# Shaping a minibinder for N-acetylglucosamine-6-phosphate deacetylase

The target, N-acetylglucosamine-6-phosphate deacetylase: MQTAFHNAQIITNGETITGKAVLIANGKIAAILPDTDIPANAKRIDLNNAYLAPGLIDLQVYGSGGQLFSGAPSIEALHQMETDFLKQGTTGFLATAATNTNEVIERGILAGKAYAKQAIGNFLGLHIEGPYFNPKRKGAHPEEFIRKAALAEVKRWIEMGEGVIKMITLAPELQDEEVIDYLHSQGVIVSAGHTDASYEQASAFFDGRIKAATHLFNAMPQMHHRAPGIIPAIFEKQPYTSIVADGIHVSYPMIAMAKRQLGDKLFLITDAVTETNEGTHQHRLNGDHYVMNGTISGSALTMLKAIKNCVDKANISLPDAVNMASLYPARLAGLKDKGKIEAGYIADLLVFNNNFEVQHVVLNGELTSPR

The starting binder, 65 residues long: NNFAGMGAAMQFYFVLKSLYAKGELDEEEYKEFYDKFEDIADDPDATDEDYYELNRELVRHLASK

The predicted pose of the binder on its target:
């Protein structure tokens, strides 16, 4: 059966298109066509002039609904995250393990491998954030578990995961070259974060093997005009760079500046956590964000809220903010058929109204609207 | 409560029980999915993929509420 979404403001690839319909068939976008060309046998869904966008992609998120994957990994946590994030319009996410003992991280890898077999399709795999950090930039991560990467440990994780590990954040200035080479050779996205790197060190390690930087400004040296640190190297070398757009992790003037510097290399993550009764990562809600041991430790964002903040408060156009949460993270993740509304792309779609409220979510062509 | 090393049937069962205990499913919803789980468990031709598809159905159900 074919479905046609019509009467919408279609957001794709930095543009807004009106007066056309999006036809989906067989899990894919079949066409973008005038309303008069909609096949007679297609089911028509009138979107009442709402926005129709690519489904959102969150490459760094730790938990949802009282289930914190990062500190207490389980299949139950992944199920909860998949369910909740789909309702929020996220059609792709990396569940993120955080700095911990090897036992806890391996438990997360096994849970991710097992859950990938049964996921509905928005669970993309795992992001491992730490434990291979610079202790000077630990943020909320427990210092007792921070360590230099051993090649044997990294090989064991990658082999155990059988492809479920998609991304790792580490402090490159403290790791042996052979670890970075190994991760790159395995197709794992290496991201620089929780790093005390100088401008010179960062300029050197952004050489194609390290393709990303994690949560710009946070857990990085402050920019100084005589000792610039990693941030100006990021602006120069243009890795894909994530940012937490809540006005708390990063002020809105700095988000706007980062957007001007990085263009289509700046992408959104939620960095979102949840409270839980289990594990070592005990985040506590403090108004509109989370803290752990007196340090900002995660957000209360959704991806759509992060988009709204960019539009309302950082002078970023809606089509570009949607790209920051869809096309740009899809490019980093190598997802060549996600992040646009274009013929041949996977039908991962989000419908939201002018109040930034989710109306419909489509995952692999399947509508998940309220019954 | 890490069940990643268990077979597909037990993985689904414990996810379902967890959701019910948390109040994410009411009694009628729990019974509906439990009955489907038992139908798979009683089917000599069933495979792990049948449980995986039931999990996907459960996610779709919860996401549509």
């Amino acid at each position: 059966m074919q479905t046609a979404f019509h009467n919408a403001q279609i957001i794709t690839n930095g543009e807004t298109i009106t007066g056309k319909a999006v036809l989906i068939a067989n899990g894919k976008i079949a066409a973008i066509l005038p309303d008069t060309d909609i096949p007679a046998n297609a089911k028509r869904i009138d979107l009442n002039n709402a926005y129709l966008a690519p489904g959102l992609i969150d490459l760094q998120v730790y938990g949802s609904g009282g289930q914190l994957f990062s500190g207490a990994p389980s299949i139950e946590a992944l199920h909860q995250m998949e369910t909740d994030f789909l309702k929020q319009g996220t059609t792709g996410f990396l569940a993120t393990a955080a700095t911990n003992t090897n036992e806890v991280i391996e438990r997360g890898i096994l849970a991710g491998k097992a859950y990938a077999k049964q996921a509905i399709g928005n669970f993309l795999g795992l992001h491992i954030e730490g434990p291979y950090f610079n202790p000077k930039r630990k943020g909320a991560h427990p210092e007792e578990f921070i360590r230099k990467a051993a090649l044997a440990e990294v090989k064991r994780w990658i082999e155990m995961g059988e492809g479920v590990i998609k991304m790792i954040t580490l402090a490159p200035e403290l790791q042996d070259e052979e670890v970075i080479d190994y991760l790159h050779s395995q197709g794992v996205i290496v991201s620089a974060g929780h790093t005390d790197a100088s401008y010179e060190q960062a300029s050197a390690f952004f050489d194609g093997r390290i393709k990303a930087a994690t949560h710009l400004f946070n857990a990085m040296p402050q920019m100084h005009h005589r000792a610039p640190g990693i941030i100006p190297a990021i602006f120069e070398k243009q890795p894909y760079t994530s940012i937490v757009a809540d006005g708390i992790h990063v002020s809105y003037p700095m988000i706007a500046m980062a957007k001007r510097q990085l263009g289509d290399k700046l992408f959104l993550i939620t960095d979102a956590v949840t409270e839980t009764n289990e594990g070592t990562h005990q985040h506590r809600l403090n108004g509109d964000h989370y803290v752990m041991n007196g340090t900002i430790s995660g957000s209360a964002l959704t991806m759509l809220k992060a988009i709204k903040n960019c539009v309302d408060k950082a002078n970023i156009s809606l089509p570009d903010a949607v790209n920051m949460a869809s096309l740009y993270p899809a490019r980093l993740a190598g997802l060549k058929d996600k992040g646009k509304i274009e013929a041949g792309y996977i039908a991962d779609l989000l419908v939201f109204n002018n109040n930034f409220e989710v109306q419909h979510v489509v995952l692999n062509g399947e509508l998940t609207s309220p019954r | 409560n890490n069940f990643a090393g268990m077979g597909a049937a037990m993985q689904f069962y414990f996810v379902l029980k967890s959701l019910y205990a948390k109040g994410e499913l009411d009694e009628e919803e729990y019974k509906e999915f439990y009955d489907k789980f038992e139908d798979i468990a009683d089917d000599p031709d069933a495979t792990d993929e049948d449980y995986y598809e039931l999990n996907r159905e459960l996610v779709r159900h919860l996401a549509s509420k």

The site includes two helical stretches of the target, Ile75 to Lys87 and Ala114 to Gln118, flanked by loops around Gly65, Ile120 and Thr368. The binder meets it with its first and third helices.

All structures here are computer models, and every binding effect is predicted from them, not measured. Each step mutates the best design so far, called the template.

## 1. S64T

The predicted effect of S64T is highly favorable for binding. The binder's Ser64, near the end of helix 3, only grazes the target's tail from Thr368 to Arg371. Threonine keeps the hydroxyl, adds a methyl group and settles against the target's Thr368. That extra packing may help anchor the helix end. This variant becomes the template.

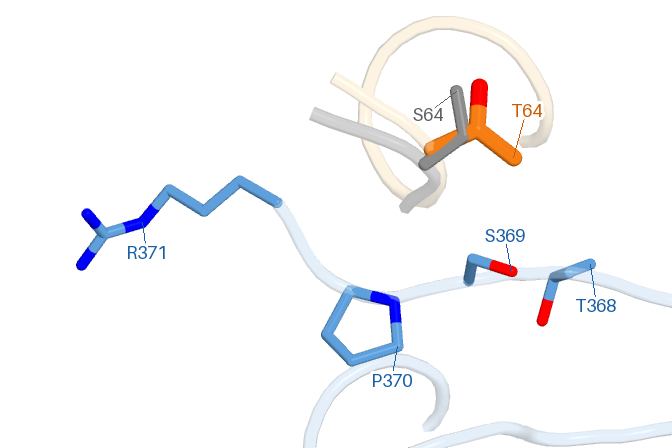
S64T beside the target's Thr368 to Arg371, with the old side chain in gray, the new one in orange and target residues in blue. Dashes in these pictures mark polar contacts in a single prediction; the text counts only contacts that most of the models share.

## 2. R56I

With R56I, modelled target engagement falls far below the template's. The binder's Arg56 hydrogen-bonds to the backbone of the target's Lys117 and Ala119 while lying along Gln118, Ala119 and Ile120. The variant has no reliable pose, plausibly because isoleucine offers neither arginine's reach nor its hydrogen-bond donors. Arg56 stays.

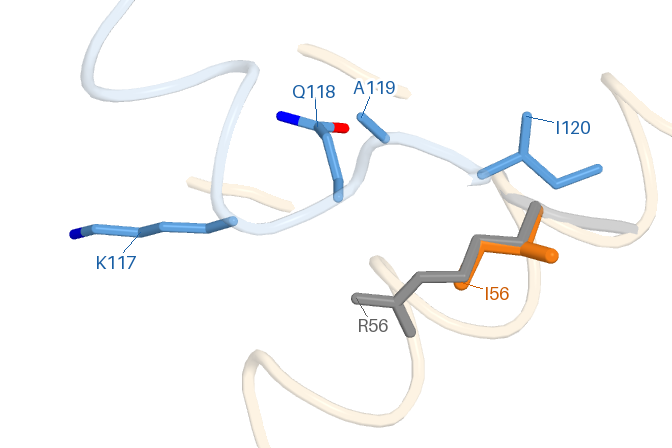
R56I laid onto the template's pose, near the target's Lys117 to Ile120.

## 3. K22N and V59I

The model suggests that K22N with V59I leaves affinity much lower than before. In the template, the binder's Lys22 hydrogen-bonds to the target's Gln80 and Gly65 backbone, and Val59 rests against the target's Thr83 and Ile120.

The variant docks elsewhere, with Asn22 bonding to the backbone of the target's Asn293 and Ile59 touching Asp288 and His289. A shorter side chain at 22 or a bulkier one at 59 could each upset the original fit. Neither is kept.

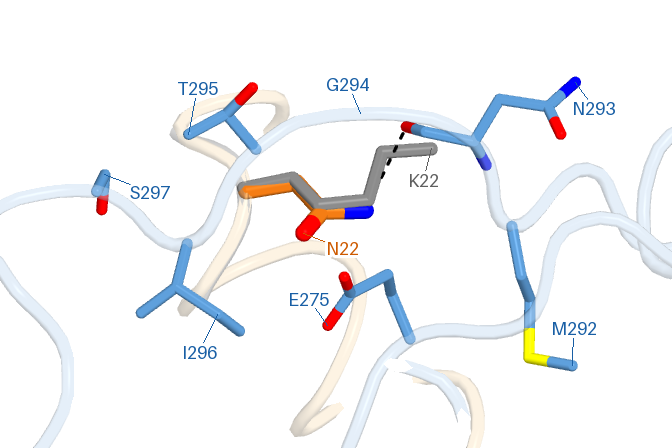
K22N near the target's Met292 to Ser297, with the old binder laid onto the variant's pose.

## 4. E24K and L62E

Our model estimates that E24K and L62E together sharply diminish binding. The binder's Glu24, in a loop, only brushes the target's Gln80, whereas Leu62 sits against the target's Thr83. No dependable pose emerges for the variant. Putting a charge in place of a packed leucine looks costly, but the charge reversal at 24 may contribute too. The template is unchanged.

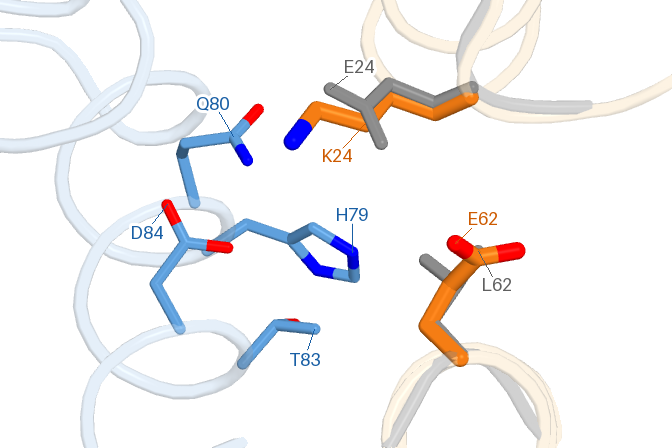
E24K and L62E laid onto the template's pose, near the target's His79, Gln80, Thr83 and Asp84.

## 5. A63H

A63H is predicted to destabilize the complex severely. The binder's Ala63, on helix 3, touches the target's Leu86, and with histidine there the model cannot place the binder with confidence. A large, polar ring may be too much for this spot against the target helix, so alanine remains.

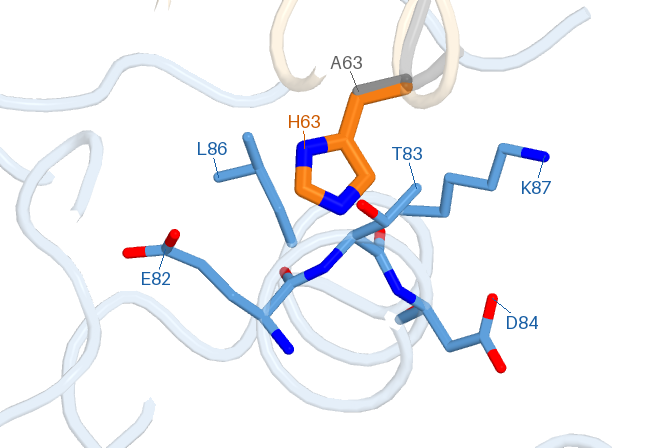
A63H laid onto the template's pose, near the target's Thr83, Leu86 and Lys87.

## 6. N1D

N1D comes out roughly neutral for predicted binding. The binder's first residue, Asn1, has no lasting target contact, while Asp1 leans against the target's Arg107. The binder's Phe3 also picks up the target's Ile75 and Arg107, and Thr64 gains a backbone-to-backbone hydrogen bond with the target's Arg371. These additions bring no clear benefit, and the contacts do not reveal why. The template stays.

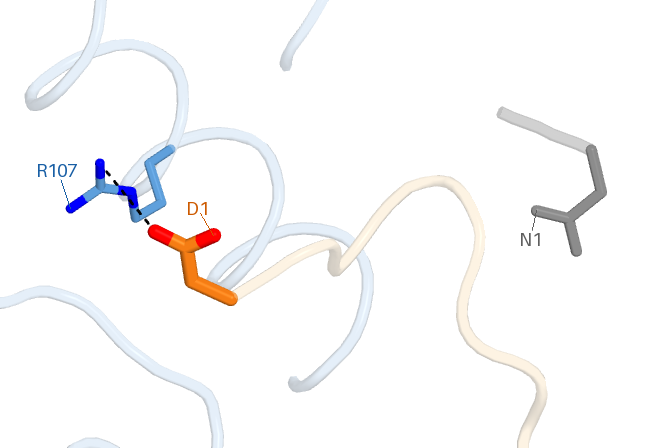
N1D near the target's Arg107, with the old binder laid onto the variant's pose.

## 7. A63V

A63V improves computed engagement relative to the template. Where the binder's Ala63 reaches only the target's Leu86, valine contacts Thr83, Leu86, Lys87 and Thr368. Elsewhere, the binder's Phe3 gains contact with the target's Ile75.

Valine seems to fill the space between the target's helix and tail without the bulk or polarity of histidine. It joins Thr64 in the new template.

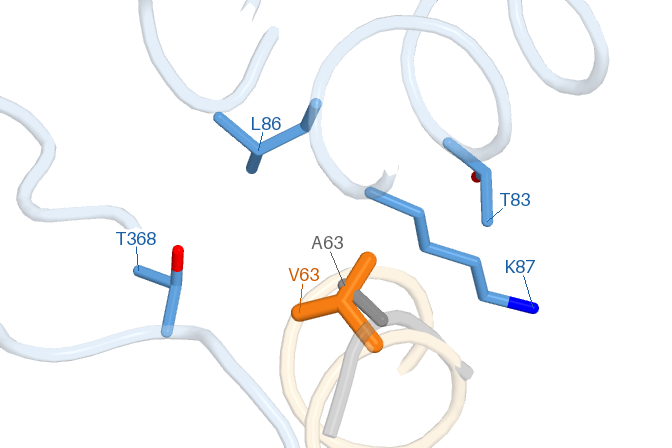
A63V among the target's Thr83, Leu86, Lys87 and Thr368.

## 8. L58F

The model suggests that L58F lowers affinity. Both leucine and phenylalanine at this helix 3 position press against the target's His79, but the neighbors suffer: the binder's Leu19 loses its contact with His79, and Asn55 loses its hydrogen bond to it. The larger ring probably disturbs the arrangement around that histidine. Leu58 is retained.

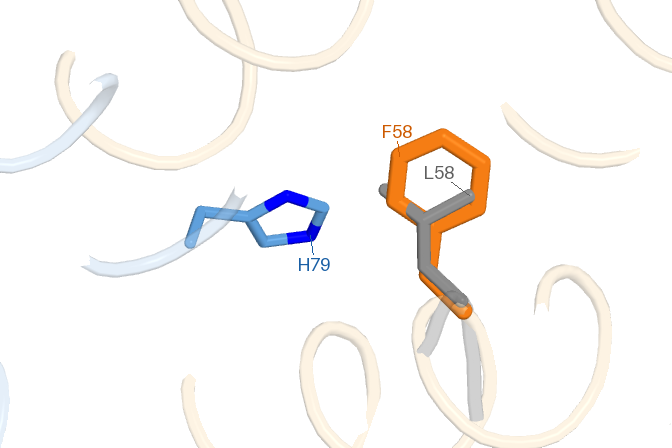
L58F beside the target's His79.

## 9. N1G

By our model's estimate, N1G hardly changes binding. In the current template, the binder's Asn1 just skims the target's Arg107, and glycine makes no persistent contact. With aspartate also neutral, this terminal position appears to matter little. The template keeps Asn1.

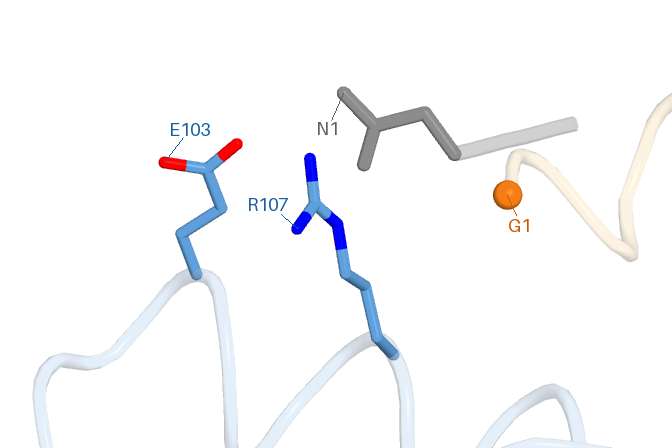
N1G near the target's Glu103 and Arg107.

## 10. V15E and R56P

Together, V15E and R56P greatly destabilize the modelled complex. The binder's Val15, on helix 1, normally nestles against the target's Glu76 and His79, while Arg56 grips the backbone at Lys117 and Ala119. The variant finds no convincing pose.

Either mutation could be responsible. Glutamate would bring a negative charge up against Glu76, and proline removes arginine's hydrogen bonds and tends to break helices. Both are dropped.

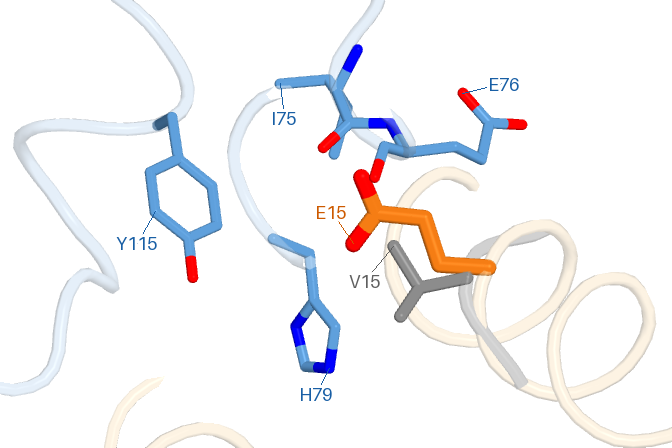
V15E laid onto the template's pose, near the target's Ile75, Glu76, His79 and Tyr115.

## 11. Y52Q

The predicted effect of Y52Q is strongly unfavorable. The binder's Tyr52, on helix 3, lies against the target's Lys117 and Gln118, and with glutamine the binder's placement becomes uncertain. A flexible amide is probably a poor substitute for a broad, rigid ring against these long side chains. Tyr52 stays.

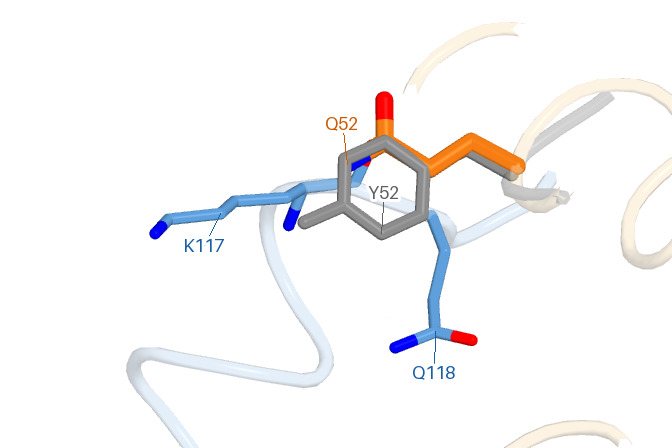
Y52Q laid onto the template's pose, near the target's Lys117 and Gln118.

## 12. V15A and V63L

With V15A and V63L, computed engagement drops far below the template's. No trustworthy pose replaces the one in which the binder's Val15 meets the target's Glu76 and His79, and Val63 meets Thr83, Leu86, Lys87 and Thr368. Alanine may leave a gap and leucine may overfill its niche, but their effects cannot be separated here. Both valines remain.

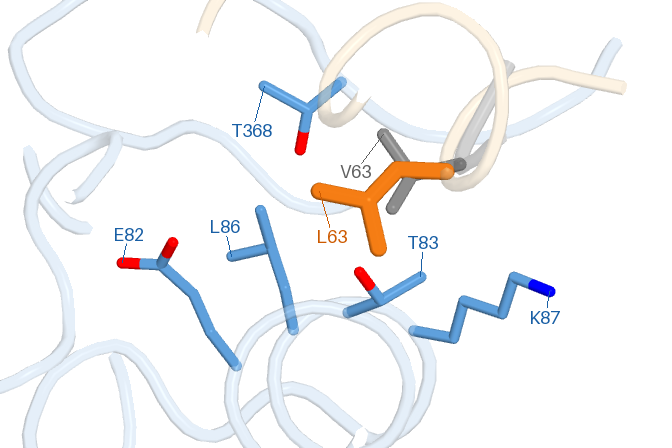
V63L laid onto the template's pose, near the target's Thr83, Leu86, Lys87 and Thr368.

## 13. F14D and L19V

The model suggests that F14D with L19V, both on helix 1, raises affinity. The binder's Phe14 makes only glancing contact with the target's Glu76, while Asp14 sits against it, bringing two negative charges close. Shortening the binder's Leu19 to valine loosens its contact with the target's His79.

These contacts do not explain the gain, and neither mutation can be credited alone. The pair enters the template.

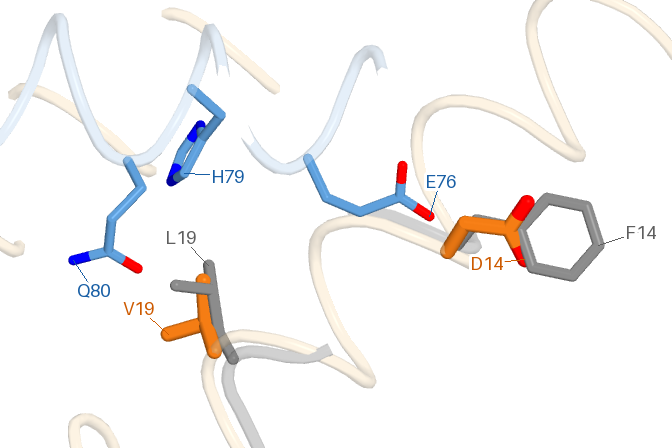
F14D and L19V near the target's Glu76, His79 and Gln80.

## 14. Y52L

Our model estimates that Y52L greatly weakens binding. Like tyrosine, leucine touches the target's Lys117 and Gln118. However, the binder's Asn55 loses its hydrogen bond to the target's Tyr115, and Arg56 loses its packing against the target's Ala119.

Taken with Y52Q, this suggests that the ring helps seat this stretch of helix 3 in a way smaller side chains, polar or nonpolar, do not. Tyr52 is kept.

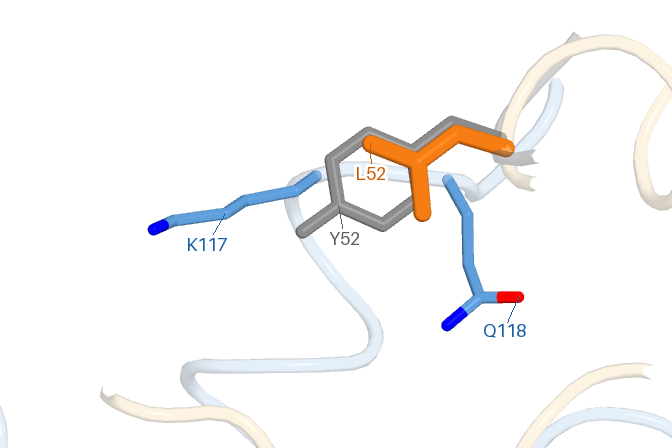
Y52L beside the target's Lys117 and Gln118.

## 15. R56K and R60Q

R56K with R60Q is predicted to destabilize the complex. The binder's Lys56 still touches the target's Gln118 and Ala119, but lacks arginine's backbone hydrogen bonds and its contact with Ile120. Position 60 also leaves Ile120, as glutamine bonds to the backbone of the target's Leu367 and rests on Thr368.

The binder's Lys22 and Thr64 gain contacts with the target's Gln67 and Ser369, respectively, apparently without making up the loss. Positive charge alone may not suffice at 56, though R60Q clouds that inference. Both arginines stay.

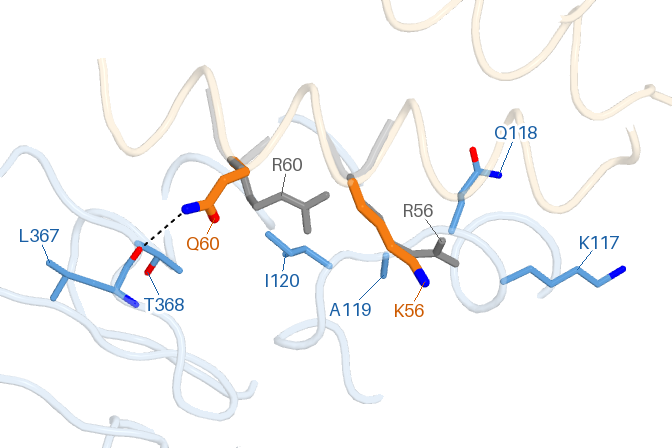
R56K and R60Q near the target's Lys117 to Ile120, Leu367 and Thr368.

## What this target wants

The best design is the template from step 13, carrying F14D, L19V, A63V and S64T. It has a confidently modelled interface and is predicted to bind far better than the start.

Its sequence: NNFAGMGAAMQFYDVLKSVYAKGELDEEEYKEFYDKFEDIADDPDATDEDYYELNRELVRHLVTK

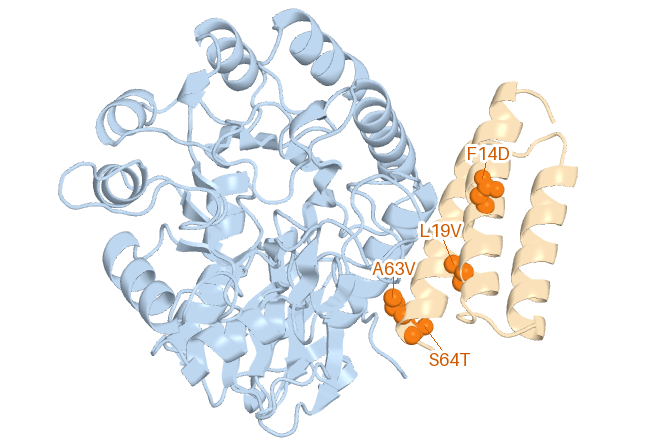
The final complex, with the target in pale blue, the binder in pale orange and side chains that differ from the start as orange spheres.

The predictions favor a binder whose third helix carries much of the interface. They prefer tyrosine at 52 against the target's Lys117 and Gln118, and arginine at 56 to bond with the backbone there. Between them, the binder's Asn55, never mutated, hydrogen-bonds to the target's His79, Tyr115 and Gln118. Leucine suits 58 beside the target's His79, and small, branched residues suit the helix end: valine at 63 by the target's Leu86 and threonine at 64 against Thr368.

Evidence from paired mutations is less certain, but supports keeping the binder's Val15, Lys22, Glu24, Val59, Arg60 and Leu62. Asp14 and Val19 are favored only as a pair, and position 1 appears tolerant.

The predictions argue against losing the ring at 52, replacing arginine's hydrogen bonds at 56, or putting bulky rings at 58 or 63. More tentatively, they discourage acidic residues at the packed positions 15 and 62.